# An antibody Fv against a clostridial phage head-tail adapter protein

Target, a phage head-tail adapter protein from Clostridia: MLFKDTIELVSVITTKDEDGFPVTTEIKRQVFADKKSVRQSEFYQAALQNINLELMFDVRTVDYQEEKLLDYEGKRYKIVRTYDKDGEMTELICSRLESW

Starting antibody Fv, heavy chain (HC) and light chain (LC): VH: QVQLVQSGGEVKKPGASVKVSCKASGYTFTSYLISWVRQAPGQGLEWMGWINPNSGITNYEQKFQGRVTMTTDTSTGTAYMELRSLTSDDTAVYYCARGSLPYDGSYPDRALGVWGQGTTVTVSS VL: DIQLTQSPDSLAVSLGERATINCKSSQSLDDVYVNKNLLAWYQQKPGQPPKLLIYWASDRLSGVPDRFSGSGSGTDFTLTISSLQAEDVAVYYCQQGLSKTVTFGGGTKVDIK

Predicted structure:
């Protein structure tokens, strides 16, 4: 099985600081992935809900732990949907997060 | 100690402009959004907009588009809000407020954990 | 835009009794990044700036008495003061933190009966 890319799967831990303000800590895990284009039907269905899908990744199911975010090439994406293709591969369907 | 200290109260004529300053201390100024919120006498809180001191990006509430300008001076850690074409409806206390979390571009929460003392702007003829 | 509706506009509660304030959002405030509802509660006393009491719907800021509690999820949220004290006379605001724009509820004035 050959993967052409890597992604960083992102999860977040929340705690409080000494002043009682919230603190978030990111945990990133690098995994192998294949980048794919979003299928036309999925693009249009998501657009009806004001979700602009940008790209998709295939990852090994064992590497995916239900993260909601990933980083790829310095950009952050929200994982909008996942599909388990055959028990070995999971498809991550992504939209880009806005920069503020 | 995290603190926001605002400029003193002002009395203005209709048609004038006001520029309120907000001096931040005790934290990394460029890491947090600054919001401006006003409150007319006896009324609720009205969000006016925020500024990202790191990028200079602003987001203004639609009501204030074209009349408000928010800026920062990162060398002094000071935020500014200028409101133009004042009317008596602009008589209010104006607050600056800092977010509760550092802003990193991917997390949307804008709870306002630190507030300035407020600046009273009175618009009268 | 996310709209917040507070109820009631005002209430009077006897000392030591429970005060309950509701906030309803036009959209869900669930956030998957932090797995929290991005709803905050503020207390404002006359002549003072607002004070953050609760963030993420139910997390109290340090120094806030434990008689203040927040609950709810999705679109329906509640601030509860379990035993009203004289110093709790104030106006209370909810605020959503999910969208790029900030929205406050209209406020709820709490008085002693």
């Amino acid at each position: 099985m050959l993967f052409k890319d890597t992604i960083e799967l992102v999860s977040v831990i929340t705690t409080k600081d000494e002043d009682g303000f919230p603190v978030t800590t990111e945990i990133k895990r690098q995994v192998f992935a294949d980048k794919k284009s979003v299928r036309q039907s999925e693009f249009y269905q998501a657009a009806l809900q004001n979700i602009n899908l940008e790209l998709m990744f295939d990852v090994r199911t064992v590497d995916y732990q239900e993260e909601k975010l990933l980083d790829y090439e310095g950009k952050r994406y929200k994982i909008v949907r996942t599909y388990d293709k055959d028990g070995e591969m999971t498809e991550l369907i992504c939209s880009r997060l806005e920069s503020w | 100690q995290v603190q926001l200290v605002q400029s003193g109260g002002e009395v203005k004529k209709p048609g004038a402009s006001v520029k309120v300053s907000c001096k931040a201390s005790g934290y990394t100024f460029t890491s947090y959004l600054i919001s401006w919120v006003r409150q007319a006498p006896g009324q609720g809180l009205e969000w006016m907009g925020w500024i990202n001191p790191n990028s200079g990006i602003t987001n203004y509430e639609q009501k204030f588009q074209g009349r408000v300008t928010m800026t920062t001076d990162t060398s002094t850690g000071t935020a500014y809000m200028e409101l133009r074409s004042l009317t008596s409806d602009d008589t209010a206390v104006y607050y600056c407020a800092r977010g509760s979390l550092p802003y990193d571009g991917s997390y949307p929460d804008r709870a306002l954990g630190v507030w300035g003392q407020g600046t009273t702007v009175t618009v009268s003829s | 835009d996310i709209q917040l509706t507070q109820s009631p506009d005002s209430l009077a509660v006897s000392l030591g009794e429970r005060a309950t304030i509701n906030c309803k959002s036009s959209q869900s405030l669930d956030d998957v990044y932090v797995n929290k509802n991005l709803l905050a509660w503020y207390q404002q006393k006359p002549g003072q700036p607002p004070k953050l009491l609760i963030y993420w719907a139910s997390d109290r800021l340090s120094g806030v008495p434990d008689r203040f509690s927040g609950s709810g999820s999705g679109t329906d949220f509640t601030l509860t003061i379990s035993s009203l004290q004289a110093e709790d006379v104030a106006v209370y605001y909810c605020q959503q933190g999910l969208s790029k724009t900030v929205t406050f509820g209209g406020g709820t004035k709490v008085d002693i009966k």

Numbering is sequential along each chain. Binder residues carry the prefix HC or LC, and unprefixed residues belong to the target.

The site includes a strand segment bearing F21 and P22, a surface formed by V12, E26, K68 and L69, and the C-terminal loop ending in W100. At the start, HC CDR3 reaches both F21–P22 and W100, LC CDR2 and the adjoining framework lie against F21–P22, and LC CDR1 covers the surface between V12 and K68.

All structures and binding effects here are computed estimates that would need confirming by experiment. Each design is compared with its parent, the best design up to that point.

## HC CDR3 and the F21–P22 patch

Design 1 carries HC Y103A/G105R and is predicted to perform about like the parent. Removing the HC Y103 ring forfeits its packing on W100 and its hydrogen bond to that residue's backbone, while HC R105 packs on W100 where glycine only grazed the loop. LC Y33 also loses hold of E26. Gain and loss may offset each other, and the parent is retained.

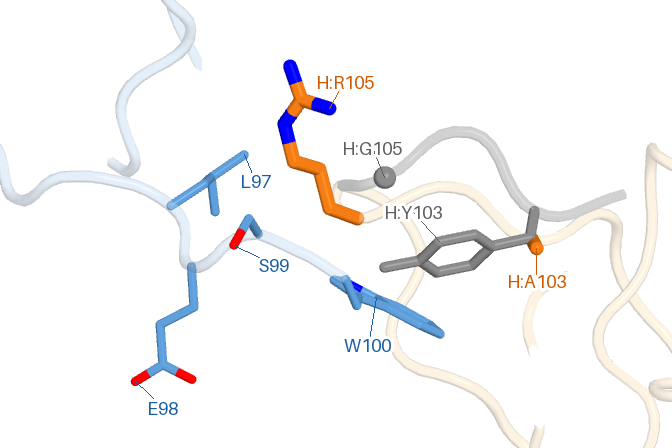
HC G105R and HC Y103A beside target L97, E98, S99 and W100, with old side chains gray, new ones orange and target residues blue. Only one of the repeated predictions is pictured each time, with dashes for its possible hydrogen bonds; the discussion ignores those that don't recur across predictions.

In design 2, HC S100L/G105E produces much tighter predicted binding than the parent. HC S100 packed only on P22, whereas leucine reaches F21 as well, a natural match of an aliphatic side chain to two nonpolar rings. HC E105 settles against S99, and LC Y55 gives up a hydrogen bond to the G20 backbone. The two contributions are not separated, and both substitutions pass into the new parent.

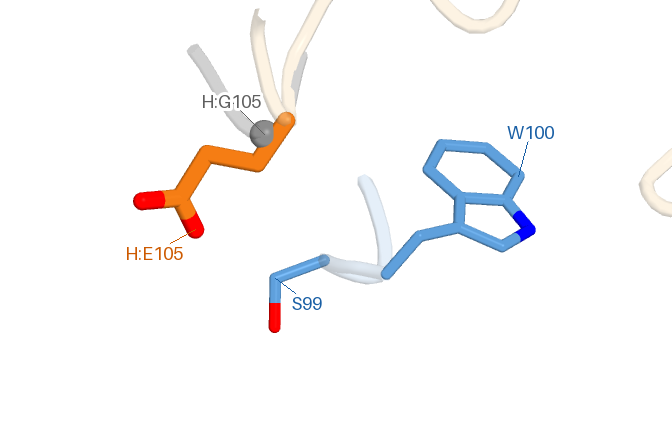
HC G105E with target S99 and W100.

For design 3, LC Y55Q, the prediction is greatly reduced binding. This framework tyrosine packs on P22, and with glutamine the complex can no longer be placed reliably. Aromatic faces associate well with proline rings, so a flexible amide probably removes an important support. The substitution is dropped.

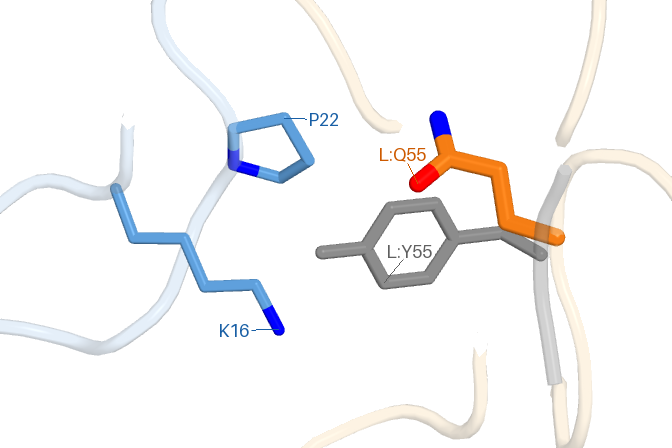
LC Y55Q with target K16 and P22.

Design 4 carries HC I57E/D104N and is predicted to outperform the parent. HC D104 held a negative charge close to E26, while asparagine, similar in shape but neutral, only brushes it. In CDR2, HC E57 loses isoleucine's faint contact with W100, and elsewhere HC E105 leaves S99. Relief of charge repulsion is a plausible explanation, though it is not tested alone. The pair is carried forward.

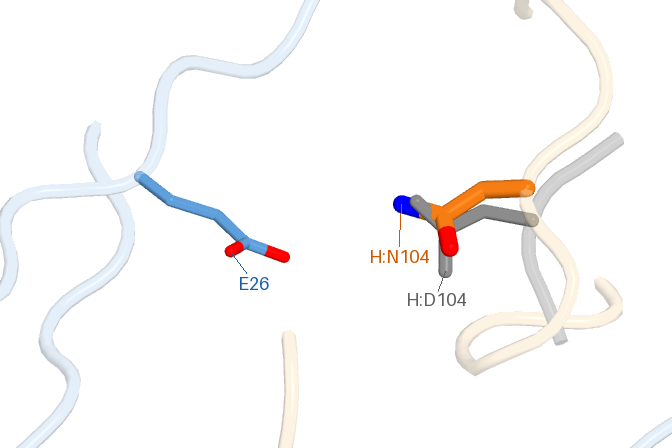
HC D104N with target E26.

In design 5, HC L100F with LC R60I/L61P produces much looser predicted binding. HC F100 still packs on F21 and P22, LC P61 still meets F21, and LC I60 lies lightly against K16 and G20. HC V114 loses F21, but HC R110 gains W100, and LC Y55 gains F21 and the G20 backbone. These contacts do not explain so large a decline. The parent stands.

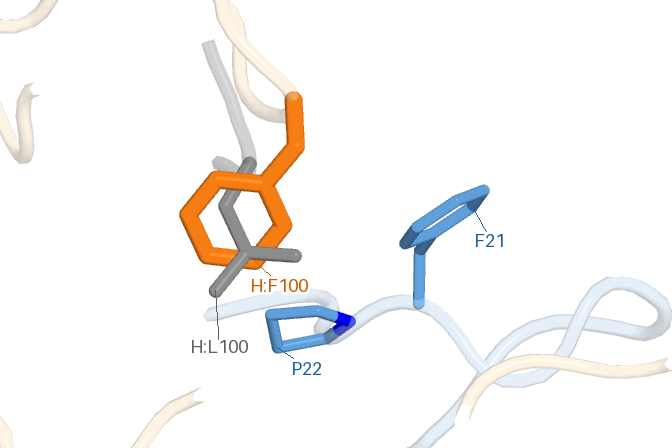
HC L100F with target F21 and P22.

## K68, the G20 region and the C-terminal loop

For design 6, HC R110L with LC D30Y/N35D, the prediction is enhanced binding. HC L110 packs on W100, which arginine was only skimming, and HC W50 joins it on the indole. In LC CDR1, LC Y30 hydrogen-bonds to K68 where aspartate had no stable contact, and LC D35 turns a marginal touch into packing and a salt bridge with that lysine. Each change suits its partner chemically, and all three enter the parent together.

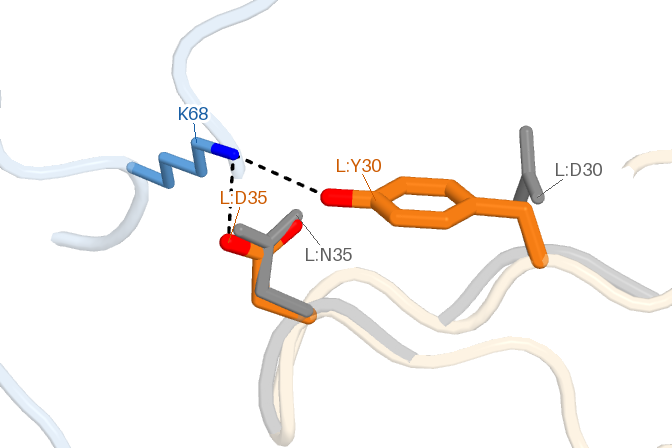
LC N35D and LC D30Y with target K68.

Design 7 carries LC V34P/S62G and is predicted to fall far below the parent. LC P34 loses valine's light contact with T24, while LC G62, replacing a serine that grazed G20, forms a main-chain hydrogen bond with it. LC D31 gains a salt bridge to K78 and LC R60 a backbone bond to K16, but LC Y33 packing on E26, LC W56 packing on P22 and a main-chain bond between HC E105 and W100 disappear. Proline and glycine may reshape the loops at a net cost, and neither is kept.

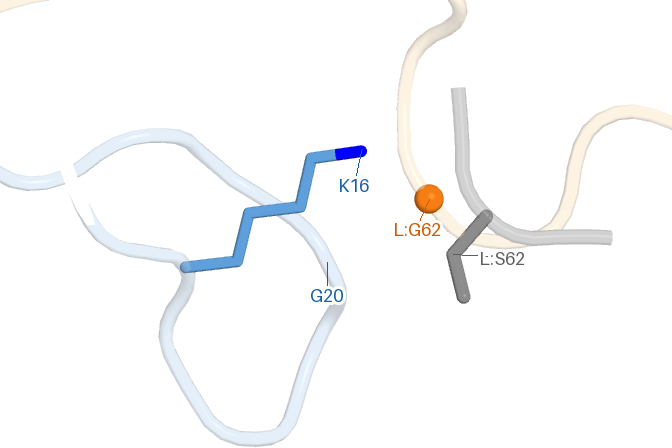
LC S62G with target K16 and G20.

In design 8, HC L101Q/L110Y with LC Y55F produces much looser predicted binding. HC Q101 keeps P22 but trades packing on V23 for a hydrogen bond to T24, and LC F55 still rests on P22. HC Y110 fails to hold W100, which also loses its packing with HC W50 and HC Y103 and its bond to HC E105. HC Y107 picks up E26. The unraveling around W100 may explain the result, but no single substitution can be blamed. All are discarded.

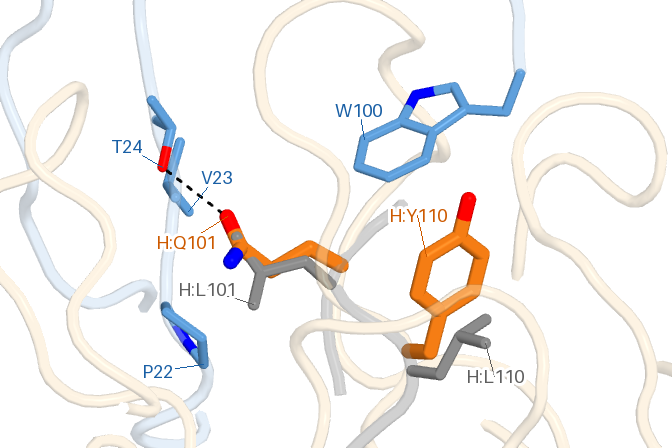
HC L101Q and HC L110Y with target P22, V23, T24 and W100.

For design 9, LC L61F, the prediction is essentially unchanged binding. Phenylalanine packs on F21 as leucine did. HC V2 gains F21 and LC S62 packs on G20, but HC L100 loses F21. The larger ring seems to redistribute the packing without improving it, so leucine stays.

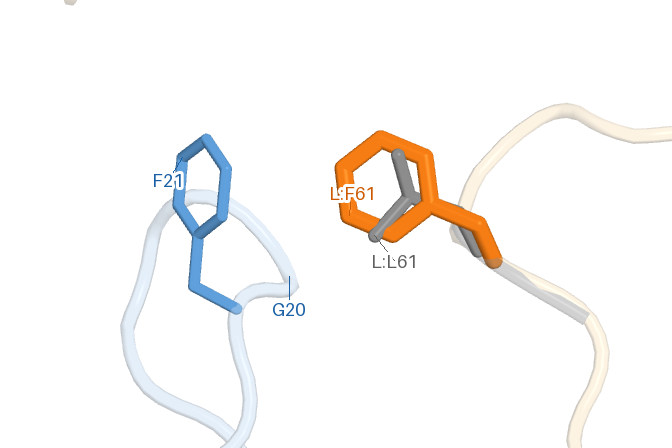
LC L61F with target G20 and F21.

Design 10 carries HC E105Y and is predicted to perform about like the parent. Tyrosine adds packing on S99 and preserves the main-chain hydrogen bond with W100. That bond needs no particular side chain, which may be why such different residues are interchangeable here. Glutamate is retained.

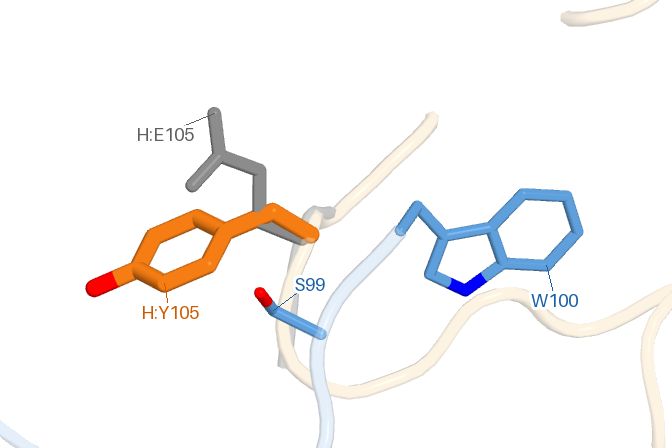
HC E105Y with target S99 and W100.

In design 11, HC V114Y with LC D35Y produces much looser predicted binding. HC Y114 only grazes the F21 ring on which valine packed, and LC Y35 abandons both the packing and the salt bridge with K68. The binder shifts: HC Y107 moves onto V12 and E26, while HC W50, HC Y103 and HC E105 lose interactions with W100. Either bulky ring could be at fault, and the parent stands.

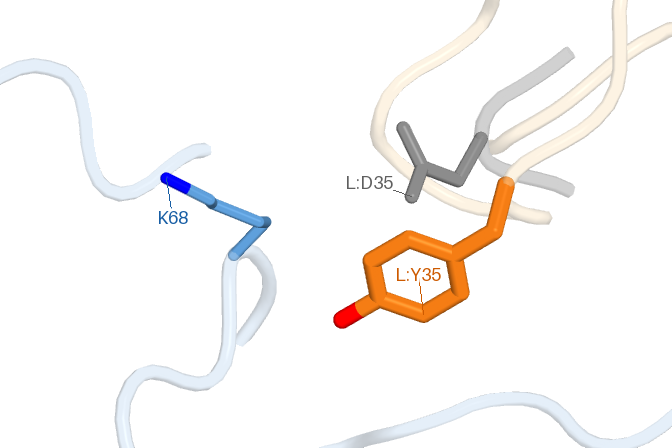
LC D35Y with target K68.

## The residues around F21 and P22

For design 12, HC R98K with LC Y55E, the prediction is greatly reduced binding. In the parent, HC R98 lies at the fringe of F21 and LC Y55 packs on P22, but the variant yields no dependable pose. As with glutamine in design 3, losing the ring over P22 could suffice, so the effect of lysine remains unknown. The pair is dropped.

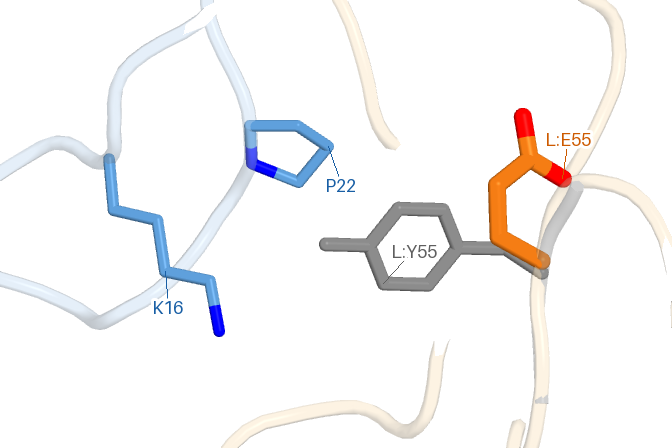
LC Y55E with target K16 and P22, the variant laid onto the earlier design's pose.

Design 13 carries HC R98T/L100E and is predicted to fall far below the parent. Again the binding geometry is uncertain. A carboxylate in place of the leucine on F21 and P22 would be costly to bury, and shortening HC R98 might disturb the base of CDR3 despite its slight contact with F21. Neither change is kept.

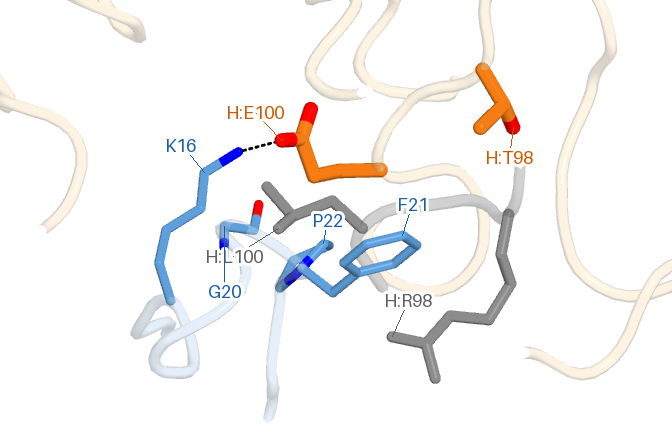
HC L100E and HC R98T with target K16, G20, F21 and P22.

In design 14, LC Y30P/L61I produces looser predicted binding. Proline cannot make the hydrogen bond from LC Y30 to K68, and LC V32 slips off that lysine too. LC I61 keeps the packing on F21, and LC S62 gains packing on G20. The losses center on K68, making proline the likelier cause, and the parent is retained.

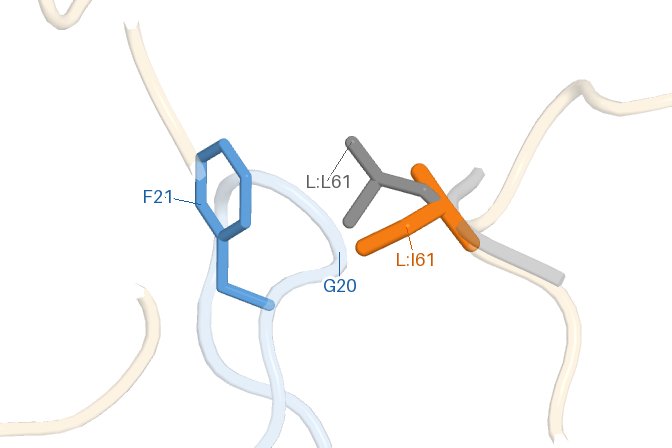
LC L61I with target G20 and F21.

For design 15, HC L100A/S106G, the prediction is reduced binding. Alanine scarcely reaches F21 and P22, where leucine packed on both, and glycine lacks the hydrogen bond that HC S106 makes to R76. Either loss could account for the decline, so both parent residues stay.

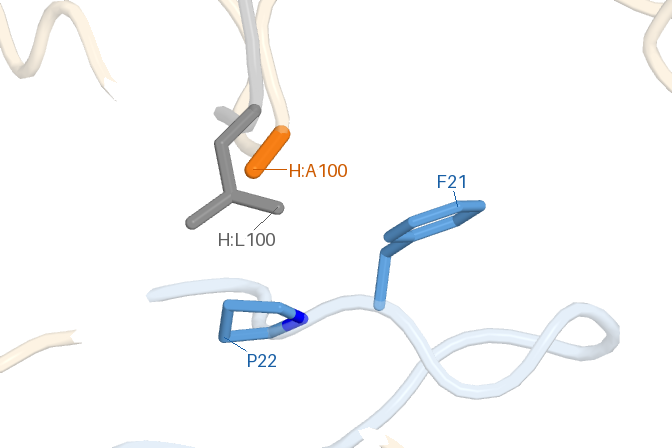
HC L100A with target F21 and P22.

## W100 and the surface around E26

Design 16 carries HC Y107L and is predicted to outperform the parent. Tyrosine had only a glancing contact with W100, whereas HC L107 hydrogen-bonds to it through the backbone. HC N104 also gains a backbone bond to W100 and HC L33 packs on it, although LC W56 leaves P22. The smaller side chain apparently lets CDR3 settle more closely around the target's terminus. This design becomes the parent.

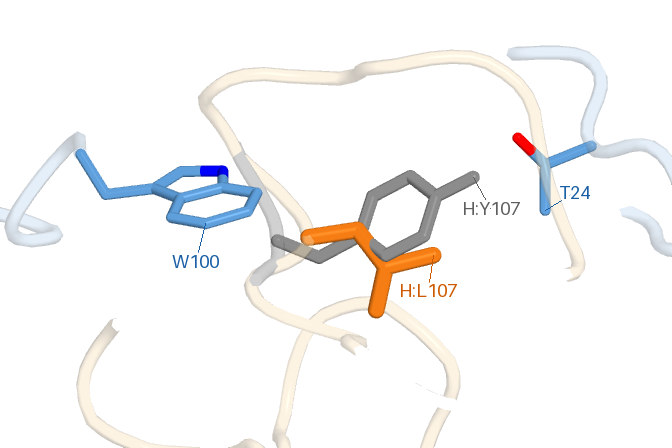
HC Y107L with target T24 and W100.

In design 17, HC R98S with LC Y33L produces much looser predicted binding. LC Y33 spans V12, T24, E26 and L69 and hydrogen-bonds to E26, and leucine offers neither its broad ring nor its hydroxyl. HC R98 only skirts F21, but may support its own loop. With no reliable pose for the variant, the two effects cannot be told apart, and the pair is discarded.

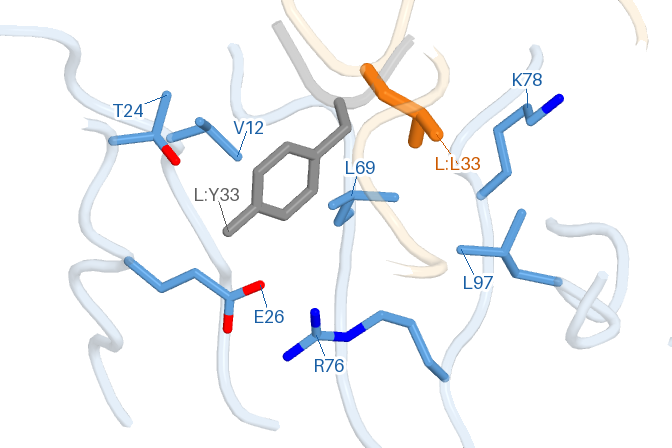
LC Y33L with target V12, T24, E26, L69, R76, K78 and L97.

## The interface as a whole

Design 16 is the best overall, with a confidently modelled interface and much better predicted binding than the start. It carries HC I57E/S100L/D104N/G105E/Y107L/R110L and LC D30Y/N35D.

Final sequence: VH: QVQLVQSGGEVKKPGASVKVSCKASGYTFTSYLISWVRQAPGQGLEWMGWINPNSGETNYEQKFQGRVTMTTDTSTGTAYMELRSLTSDDTAVYYCARGLLPYNESLPDLALGVWGQGTTVTVSS VL: DIQLTQSPDSLAVSLGERATINCKSSQSLYDVYVDKNLLAWYQQKPGQPPKLLIYWASDRLSGVPDRFSGSGSGTDFTLTISSLQAEDVAVYYCQQGLSKTVTFGGGTKVDIK

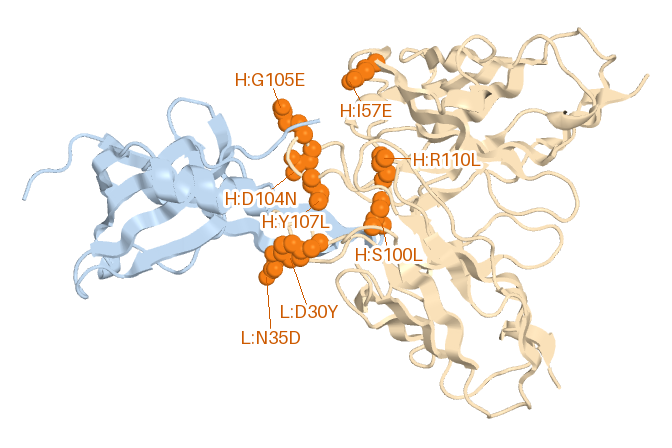
The whole final complex, target pale blue and binder pale orange, with side chains that differ from the start as orange spheres.

At F21–P22, the predictions favor a close nonpolar fit: the ring of LC Y55, leucines at HC 100 and HC 101, and valine at HC 114, with leucine or phenylalanine at LC 61. Around W100, they favor packing from HC L33, HC W50, HC Y103, HC P108 and HC L110, with leucine at HC 107 and backbone hydrogen bonds from CDR3. HC 105 accepts glutamate or tyrosine.

The polar positions call for complementary partners: an acid at LC 35 and a hydrogen-bonding tyrosine at LC 30 for K68, serine at HC 106 for R76, and, near E26, LC Y33 and a neutral residue at HC 104.

The clearest thing to avoid is replacing the LC 55 ring with a flexible polar side chain. With less certainty, because these changes come in combinations, the predictions also disfavor charged, very small or aromatic residues at HC 100, tyrosine at HC 110, HC 114 or LC 35, prolines in the contacting LC loops, and replacement of HC R98.